What should a binder do with an exposed tryptophan? One stands out in a loop of the ribosome maturation factor RimM from Bacteroidota, a protein that helps assemble the small ribosomal subunit. The binder here is a nanobody, and everything said about its structures and its binding comes from computation, not from measurement at the bench.

Target, RimM: MASLRLENCVRIGYFQRTHGIEGTLVLDFSPEWGLSLASTTILILEINGLPVPWFIAEYGIRITSANTALVDLEWIEDDASAQKLCGLKVFLEKKEVIPAGKDQNYGTYEGFTIVDEQDEPVGLIIAENDYSGNFVFSVKTKKGTILVPYHPDLLIKADARQKKLTMQLPPGLVGI

Starting nanobody: EVQLVESGGGLVQAGGSLRLSCVASGISNHDPVFAWYRQPPGNERDWVATIPAQTKTPADSVKGRFTVSRDNAKNTLYLQMNSLEPEDTATYYCWDMMDPIWGQGTLVTVSS

Structure prediction before any mutation:
């Protein structure tokens, strides 16, 4: 069983700044890690040369652009604590990385409505992007446009006649 | 501002058990997030387990064998180590992840 080592991790980005006053951090990340980021429960921070696991709070990931996410970490609940983490490099363990998927129908989903596992509407797909094998939908919602990472294994059902895409949402994605 | 002092290490035969203690002293201006790390001889420090107050998520290498707990009244963390193997031989450290200062640690030696 392997120990937690930085050599067994991939760097995905760094905490750029705080957001608000309740401990939220802005993660600047490389777009190929979007699905892995949205699906993980732990981020690895490099502190004093050592990998330090930090648990993501429930619903603690909100991807706001191809390169930016808002992150809530457990036990980081004020601006002062969050500021101590600014500038730190952020990693995922290699074993937690979700490999790029293949989808024969990718690129055909513009105009579809995404629903979740409970058939609740999420939003309208207005664009599809491929960031080095990490597929991302731009989804128009009541609250604005969000980025929803996509992997074929998350697809429950595609109904081209109704233009409806039923999918399991990544577990870290902020509820819409 | 918090000092952490580890104790409870010693020599134990393979298959045995030990309980390590980590006493926190001083006043913290944040809710501490404690972790246990270990440093095998000639190697770098490895993460073992983290306690946010309600979470017991150990590393895969010790899953099912090591249990972490906290006595908030005494500001003491415990690492219960069962079914010890020679590969568990290391100096064990507790660590406040929000204020990462290392203490002296406590040595655990597991003999064959």
């Amino acid at each position: 069983m392997a120990s937690l080592r930085l050599e067994n991790c991939v760097r995905i980005g760094y905490f750029q700044r705080t957001h608000g006053i309740e401990g939220t951090l802005v993660l600047d990340f490389s777009p190929e890690w979007g699905l892995s980021l949205a699906s993980t429960t732990i981020l690895i921070l490099e502190i004093n040369g050592l990998p330090v696991p930090w648990f993501i709070a429930e619903y603690g990931i909100r991807i706001t652009s191809a390169n930016t996410a808002l992150v809530d970490l457990e036990w980081i609940e004020d601006d002062a604590s969050a500021q101590k983490l600014c500038g730190l490099k952020v990693f995922l363990e290699k074993k937690e990385v979700i490999p790029a998927g293949k989808d024969q129908n990718y690129g055909t989903y513009e105009g579809f409505t995404i629903v979740d596992e409970q058939d609740e509407p999420v939003g309208l797909i207005i664009a599809e992007n491929d960031y080095s094998g990490n597929f991302v939908f731009s989804v128009k919602t009541k609250k604005g446009t969000i980025l929803v990472p996509y992997h074929p294994d998350l697809l429950i059902k595609a109904d081209a006649r109704q233009k409806k895409l039923t999918m399991q949402l990544p577990p870290g994605l902020v509820g819409i | 501002e918090v000092q952490l002092v580890e104790s409870g290490g010693g020599l134990v035969q393979a298959g045995g058990s030990l309980r390590l203690s980590c006493v926190a002293s001083g006043i913290s201006n944040h809710d501490p997030v404690f972790a246990w790390y270990r440093q095998p001889p000639g190697n770098e420090r490895d993460w073992v387990a983290t306690i946010p107050a309600q979470t017991k998520t150990p590393a895969d290498s010790v899953k099912g064998r090591f249990t972490v707990s906290r006595d908030n009244a005494k500001n003491t963390l415990y690492l219960q180590m069962n079914s010890l193997e020679p590969e568990d031989t290391a100096t064990y450290y507790c660590w406040d992840m929000m204020d990462p200062i290392w203490g002296q640690g406590t040595l655990v030696t597991v003999s064959s």

Residues are numbered sequentially along each chain. The tryptophan is W75 of the target. Acidic E74 and E77 lie close to it in the sequence, and the strand residues V52, W54 and F55 add a greasy surface. Basic K84 sits in a helix at the same site. In the starting model, the binder's V33 and P52 lean on W75, while W95, M97 and M98 from CDR3 cover parts of the strand.

Each candidate changes one or two binder residues in the working design, and replaces it only if the prediction improves. So, with a tryptophan, a greasy strand and charges of both signs on offer, which swaps help?

Take CDR1 and CDR2 first. What happens if the working design takes V33S and P52G together?

Result: the pair is predicted to be neutral, and the working design stays as it is. V33 packs against the target's W75; S33 still does, and adds a hydrogen bond to it. P52 also packs there, but G52 makes only slight contact. A plausible reading is that the new polar contact offsets the lost packing, though the pair cannot prove it.

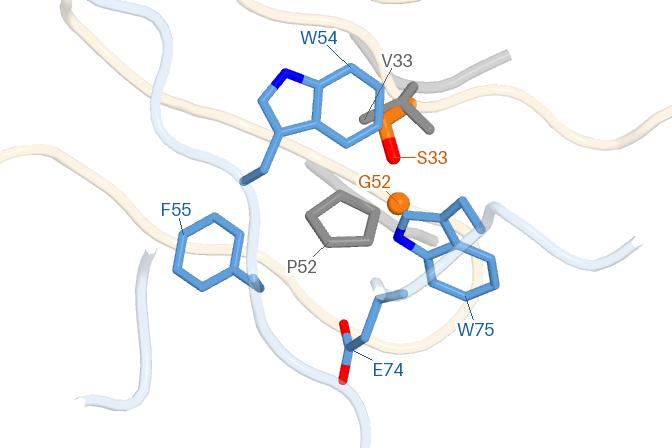
V33S and P52G on the binder, with the old side chains in gray, the new ones in orange and the target's W54, F55, E74 and W75 in blue. The close-ups each come from a single predicted structure, whose polar contacts are dashed; the text goes by what most predictions agree on, which may be fewer bonds.

Now two swaps that introduce charge: N29D in CDR1 and A53R in CDR2. Does the target have a use for them?

Result: this candidate comes out ahead in the prediction and becomes the working design. N29 has no lasting contact, whereas D29 forms a salt bridge with the target's K84. A53 grazes W75, and R53 grazes both W75 and E77. V33 also gains packing on W54. Opposite charges probably help, but the two swaps arrive together, so neither can claim the gain.

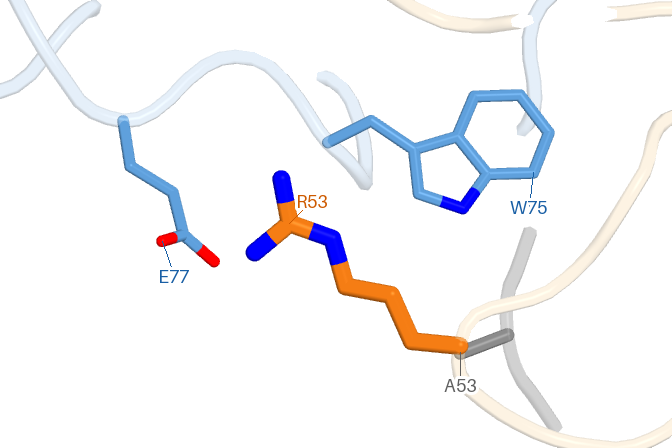
A53R on the binder, shown with target residues W75 and E77.

If charge is worth adding, what about D31R in CDR1, combined with M97H in CDR3?

Result: predicted affinity decreases, so the working design is kept. R31 looks busy: where D31 only brushes S81, it packs on W75 and forms a salt bridge with E77. H97 touches V52 and W54, just as M97 does. Meanwhile, P100 of the binder loses its backbone hydrogen bond to N48 and its packing there. Histidine is more polar than methionine, which may suit this greasy patch less well, but the pair leaves the blame unassigned.

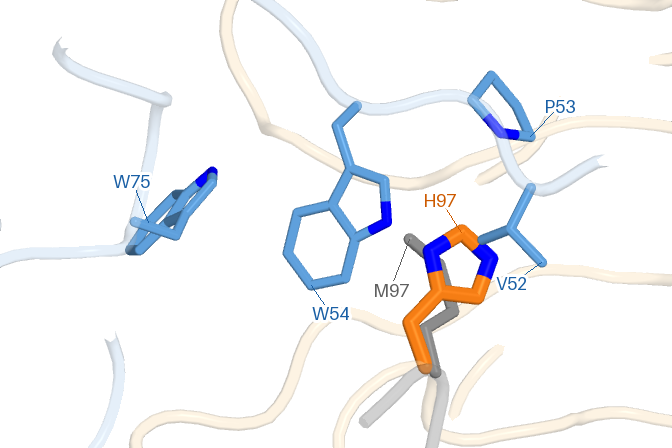
M97H on the binder, shown with target residues V52, P53, W54 and W75.

Can one large hydrophobic residue stand in for another? The next candidate carries V33F in CDR1 and W95M in CDR3.

Result: no real change in the prediction, and the working design carries on. F33 keeps the contacts of V33 with W54 and W75 and adds I76. M95 only skims V52, where W95 packs firmly. W47 of the binder picks up L4. Contact gained in one place may balance contact lost in another.

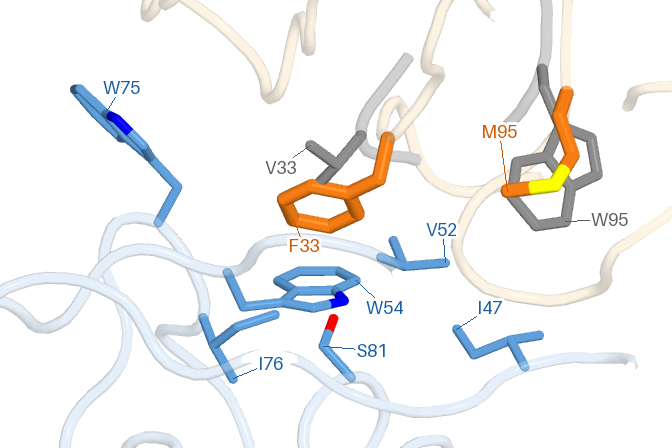
V33F and W95M on the binder, shown with target residues I47, V52, W54, W75, I76 and S81.

M97 lies against a tryptophan. Would an aromatic partner do better, as in M97Y?

Result: the modelled interaction gets much weaker, and the swap is dropped. M97 packs on V52 and W54 of the target, but the model cannot place Y97 with any certainty. The rigid ring may fit less easily than methionine's flexible chain. With no reliable position to examine, that remains a guess.

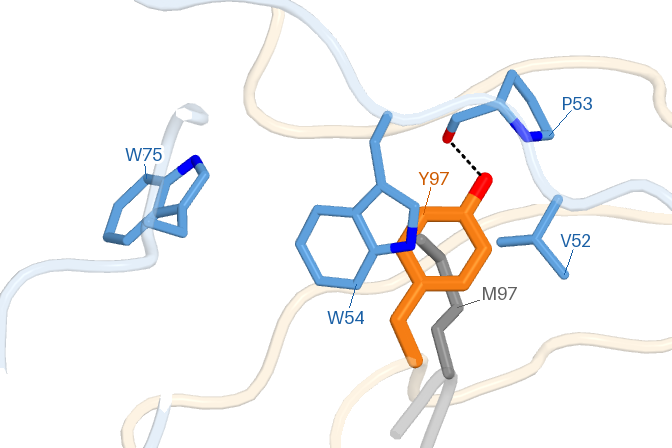
M97Y on the binder, shown with target residues V52, P53, W54 and W75.

Further along CDR3 sits P100. What does P100F do?

Result: the candidate is predicted to be neutral, so the working design does not change. P100 packs on N48 and hydrogen-bonds to it through its backbone; F100 packs on I47 instead. Elsewhere, T50 and P52 gain packing on F55, the backbone of I51 gains a hydrogen bond to W75, and M97 loses V52. Contacts shift across the interface, with no clear net effect.

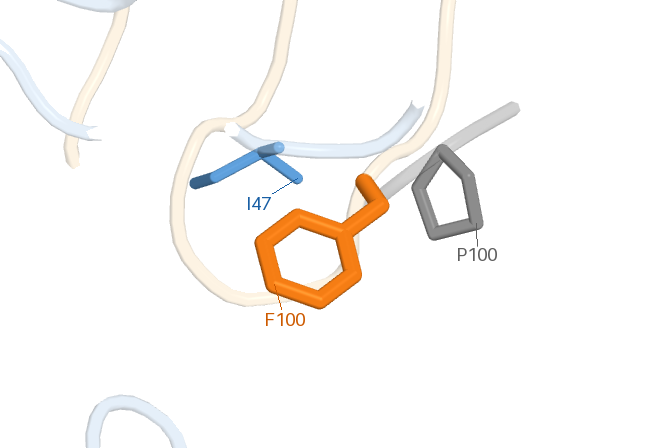
P100F on the binder, shown with target residue I47.

Back to CDR2, with P52G and T55R as a pair. Does the loop benefit from losing a proline and gaining a long, charged side chain?

Result: a large predicted gain, and a new working design. T55 has no steady contact in the old model. R55 packs on F55 of the target, hydrogen-bonds to the backbone of I56 and forms a salt bridge with E74. G52 makes only light contact with F55, E74 and W75, and T57 of the binder gains packing on F55. The arginine's positive charge suits E74, but this candidate alone cannot separate its share from that of G52.

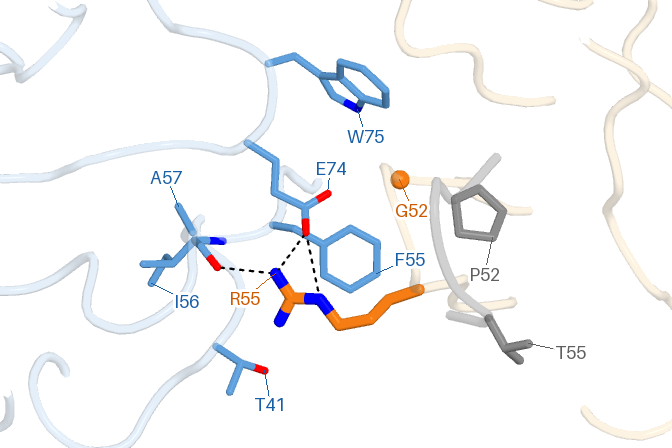
T55R and P52G on the binder, shown with target residues T41, F55, I56, A57, E74 and W75.

Is it the charge at position 55 that matters, or would a greasy side chain serve as well? R55I puts the question directly.

Result: the swap is predicted to be strongly deleterious, and R55 stays. I55 does touch the target, packing on E74 and W75, but the salt bridge with E74, the hydrogen bond to I56 and the packing on F55 are all gone. Isoleucine has no charge to offer a glutamate, which probably accounts for much of the loss.

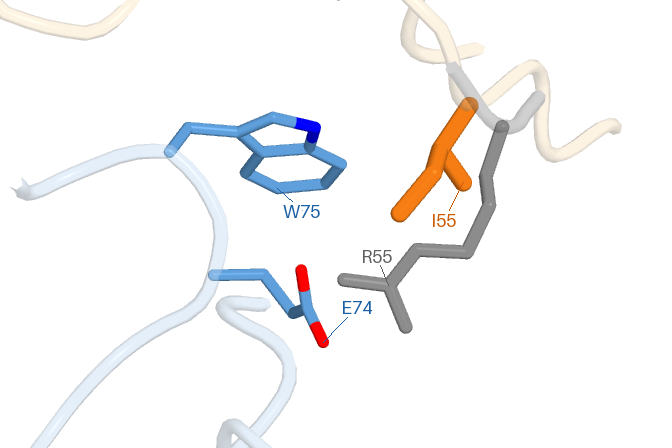
R55I on the binder, shown with target residues E74 and W75.

Two more CDR2 positions face the strand. What do T50K and T57V do together?

Result: this candidate falls far behind in the prediction, and the working design stands. T50 lightly touches P53 and F55, while T57 packs on I42 and F55. Neither K50 nor V57 can be placed with confidence. A lysine's charge may be unwelcome beside those hydrophobic residues, but the model does not show which swap does the harm.

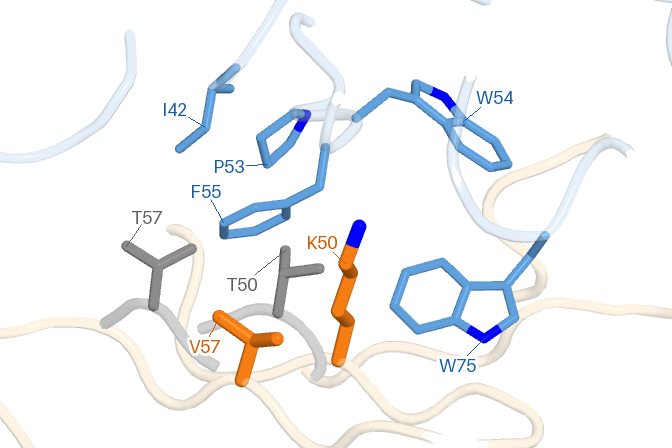
T50K and T57V on the binder, shown with target residues I42, P53, W54, F55 and W75.

Return to position 55. If isoleucine is greasy, what about something small and polar, R55S?

Result: predicted affinity decreases, and the arginine is retained. S55 still packs on F55 of the target, but it has neither the salt bridge with E74 nor the hydrogen bond to the backbone of I56. Serine is polar but short and uncharged, so the loss of the charged contact is a likely cause.

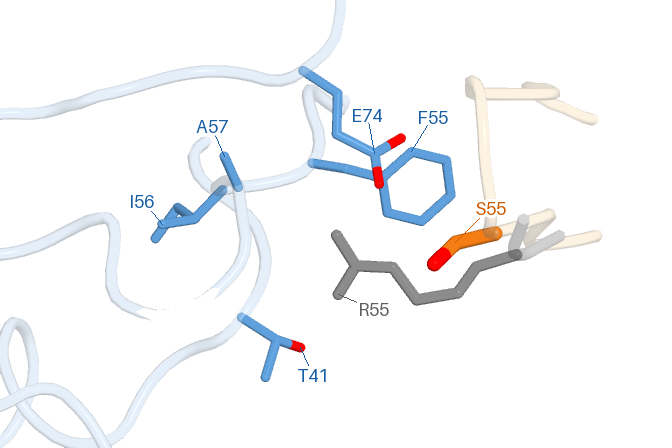
R55S on the binder, shown with target residues T41, F55, I56, A57 and E74.

How much does V33 in CDR1 need its contact with W75? Consider V33M.

Result: the prediction barely moves, and the working design keeps its valine. V33 packs on W75, yet M33 makes no lasting contact with the target at all. The likely inference is that this one contact contributes little to predicted binding.

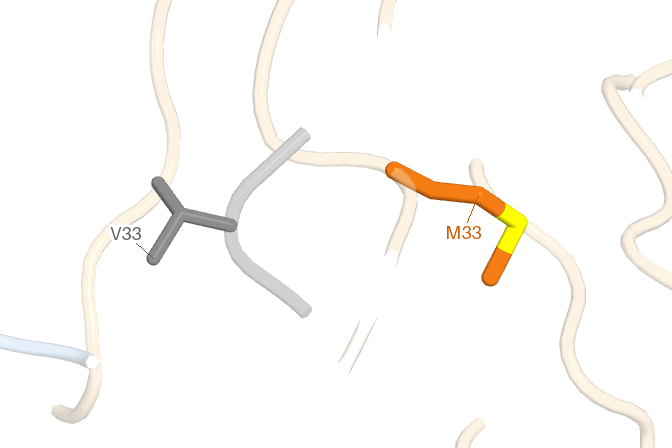
V33M on the binder, with no target residue close enough to be drawn.

The next candidate joins D31E in CDR1 with R55G in CDR2. One swap keeps its charge, the other removes a whole side chain. What follows?

Result: it comes out behind in the prediction and is set aside. D31 packs on W75, while E31 has no steady contact. G55 has none either, so the target's E74, F55 and I56 all lose their arginine partner. Losing that charge probably hurts, as the single swaps at 55 suggest, but the share due to E31 is unknown.

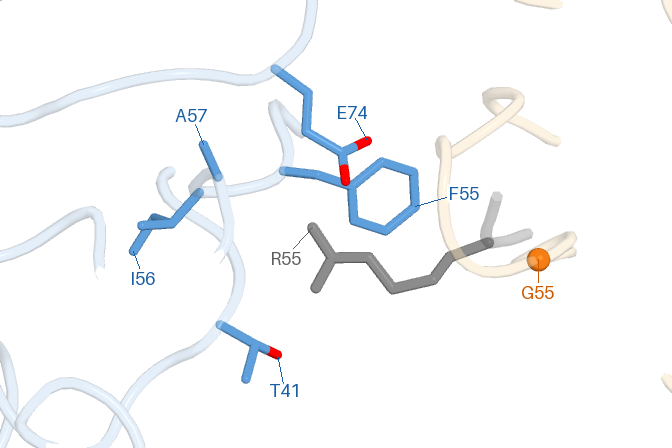
R55G on the binder, shown with target residues T41, F55, I56, A57 and E74.

Can phenylalanine take the place of M97 if V33 shrinks at the same time? This is V33A with M97F.

Result: a large predicted loss, so neither swap is adopted. Yet the listed contacts hardly differ: A33 packs on W75 as V33 does, and F97 packs on V52 and W54 as M97 does. The contacts do not explain the drop, and the pair does not say which swap is responsible.

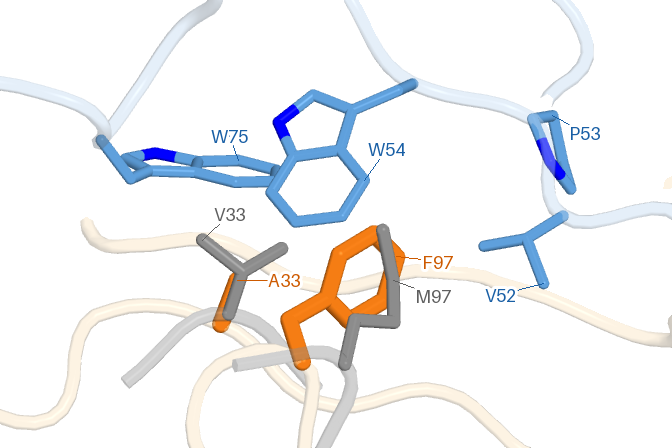
M97F and V33A on the binder, shown with target residues V52, P53, W54 and W75.

What does R53 contribute? Here R53G in CDR2 comes with D31A in CDR1.

Result: the modelled interaction gets weaker, and the working design remains. R53 packs on W75, forms a salt bridge with E77 and hydrogen-bonds to E74 through its backbone; G53 only grazes W75. A31 keeps the packing on W75 and gains a backbone hydrogen bond to S81. H30 gains packing on K84, and the backbone of G52 hydrogen-bonds to W75. The lost charge pairing with E77 may outweigh these gains, though D31A could also play a part.

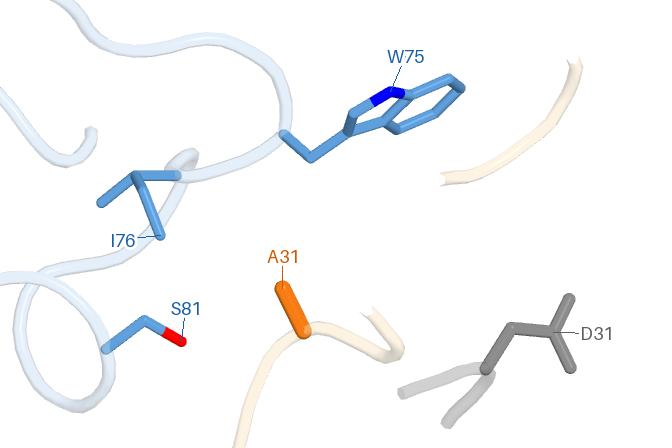
D31A on the binder, shown with target residues W75, I76 and S81.

Next come D31F in CDR1 and T50R in CDR2. Does position 50 accept arginine, or position 31 a ring?

Result: predicted affinity drops sharply, and both swaps are rejected. D31 packs on W75 and T50 makes light contact with P53 and F55, but the model gives no dependable placement for F31 or R50. A bulky charge beside P53 and F55 is a possible culprit; the pair cannot confirm it.

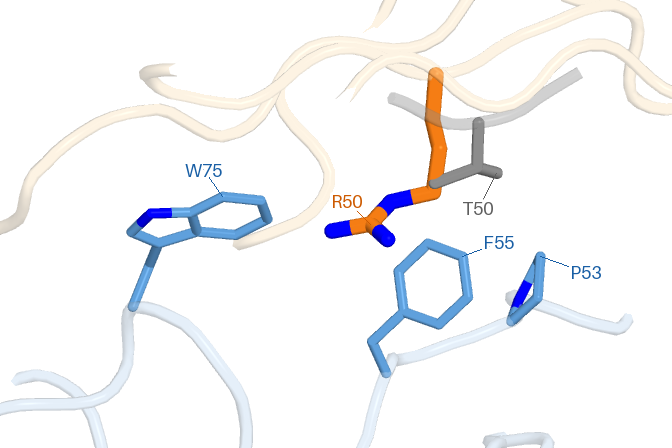
T50R on the binder, shown with target residues P53, F55 and W75.

Suppose R53 becomes greasy instead of vanishing: R53I, alongside V33F in CDR1. Is packing enough?

Result: this candidate is predicted to be deleterious, and R53 is kept. I53 retains the backbone hydrogen bond to E74 and packs on E74 and W75, but the salt bridge with E77 is lost. F33 reaches W54, F55 and W75, while W95 loses its packing on L50. Isoleucine cannot replace the arginine's charge, which may explain the result, although V33F is there too.

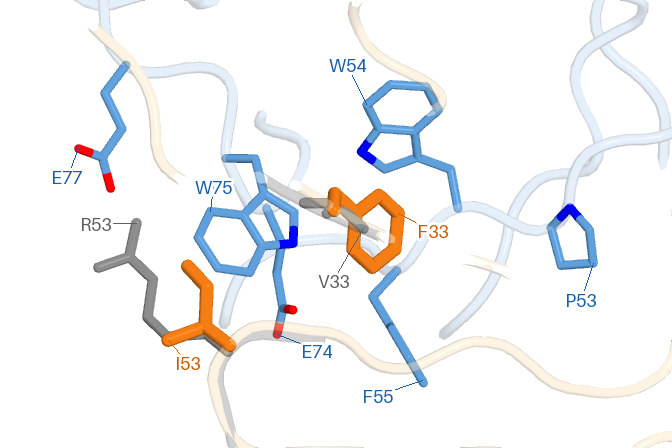
R53I and V33F on the binder, shown with target residues P53, W54, F55, E74, W75 and E77.

T57 in CDR2 packs on two hydrophobic residues. What if it becomes hydrophobic itself, with T57L?

Result: a clear predicted gain, and this candidate becomes the working design. L57 packs on the same pair as T57, I42 and F55, and R53 adds packing on E74. Leucine is larger and greasier than threonine, which probably suits that pair better.

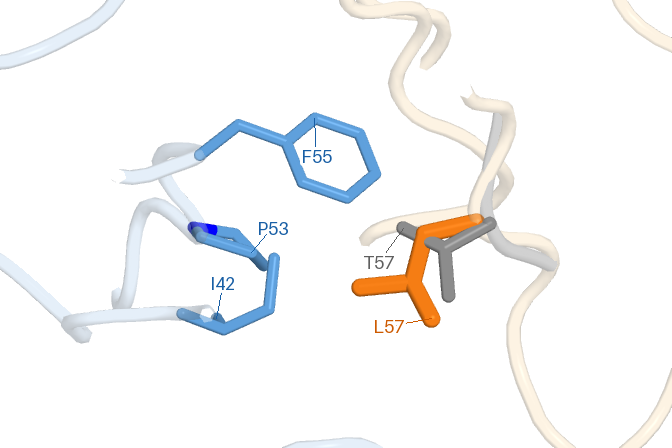
T57L on the binder, shown with target residues I42, P53 and F55.

Last, K56R in CDR2 exchanges one positive charge for another. Does it matter?

Result: it is predicted to be neutral, and the lysine stays. Both K56 and R56 barely reach F55 of the target. With the charge conserved and so little contact either way, the lack of change is unsurprising.

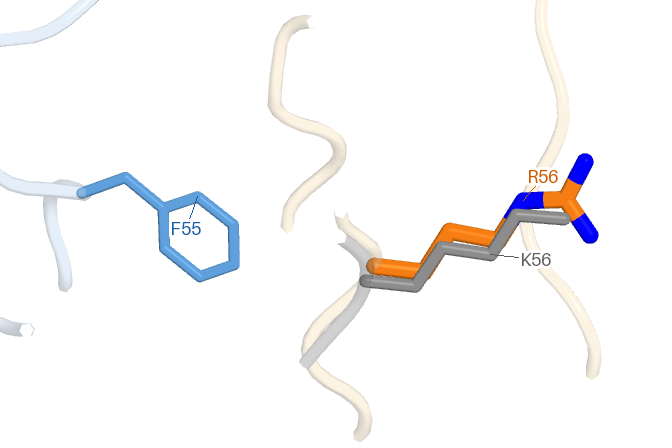
K56R on the binder, shown with target residue F55.

The best design overall is therefore the one that gains T57L, carrying N29D, P52G, A53R, T55R and T57L relative to the start. It is predicted to bind far better than the starting nanobody.

Final design: EVQLVESGGGLVQAGGSLRLSCVASGISDHDPVFAWYRQPPGNERDWVATIGRQRKLPADSVKGRFTVSRDNAKNTLYLQMNSLEPEDTATYYCWDMMDPIWGQGTLVTVSS

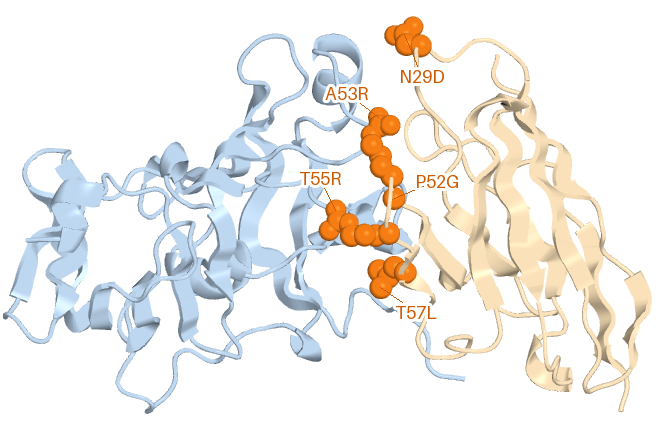
The whole final complex, with the target in pale blue, the binder in pale orange and the side chains that differ from the start as orange spheres.

So what does this target want from a binder? The predictions favor arginine at position 55 above all, where it pairs with E74, packs on F55 and hydrogen-bonds to the backbone of I56. Isoleucine and serine each do worse there on their own, and glycine does worse in a pair. Arginine at 53, facing W75 and E77, also looks valuable, but its gain and its losses all come in pairs.

Against the strand, the needs are different. Position 57 favors leucine over threonine, next to I42 and F55; valine was tried only with T50K, so it is not ruled out. Position 97 favors methionine on V52 and W54. Tyrosine alone does much worse, and histidine and phenylalanine both appear in losing pairs. At position 50, keep the small threonine: lysine and arginine each feature in a large predicted loss, though never alone.

Some positions are forgiving. Methionine at 33 is neutral alone, and serine and phenylalanine each appear in a neutral pair. Phenylalanine at 100 and arginine at 56 change little. Glycine at 52 is compatible with the best design, but its own effect is unknown. So is that of aspartate at 29, whose salt bridge with K84 is absent from the final model, where D99 pairs with K84 instead. Every swap at D31 sits in a losing pair, so keeping aspartate is the cautious choice.

In short, the predictions favor positive side chains facing E74 and E77, and well-fitted hydrophobic ones against the strand. They advise against trading those arginines for grease, or placing a positive charge at position 50. More contacts on paper do not guarantee stronger predicted binding.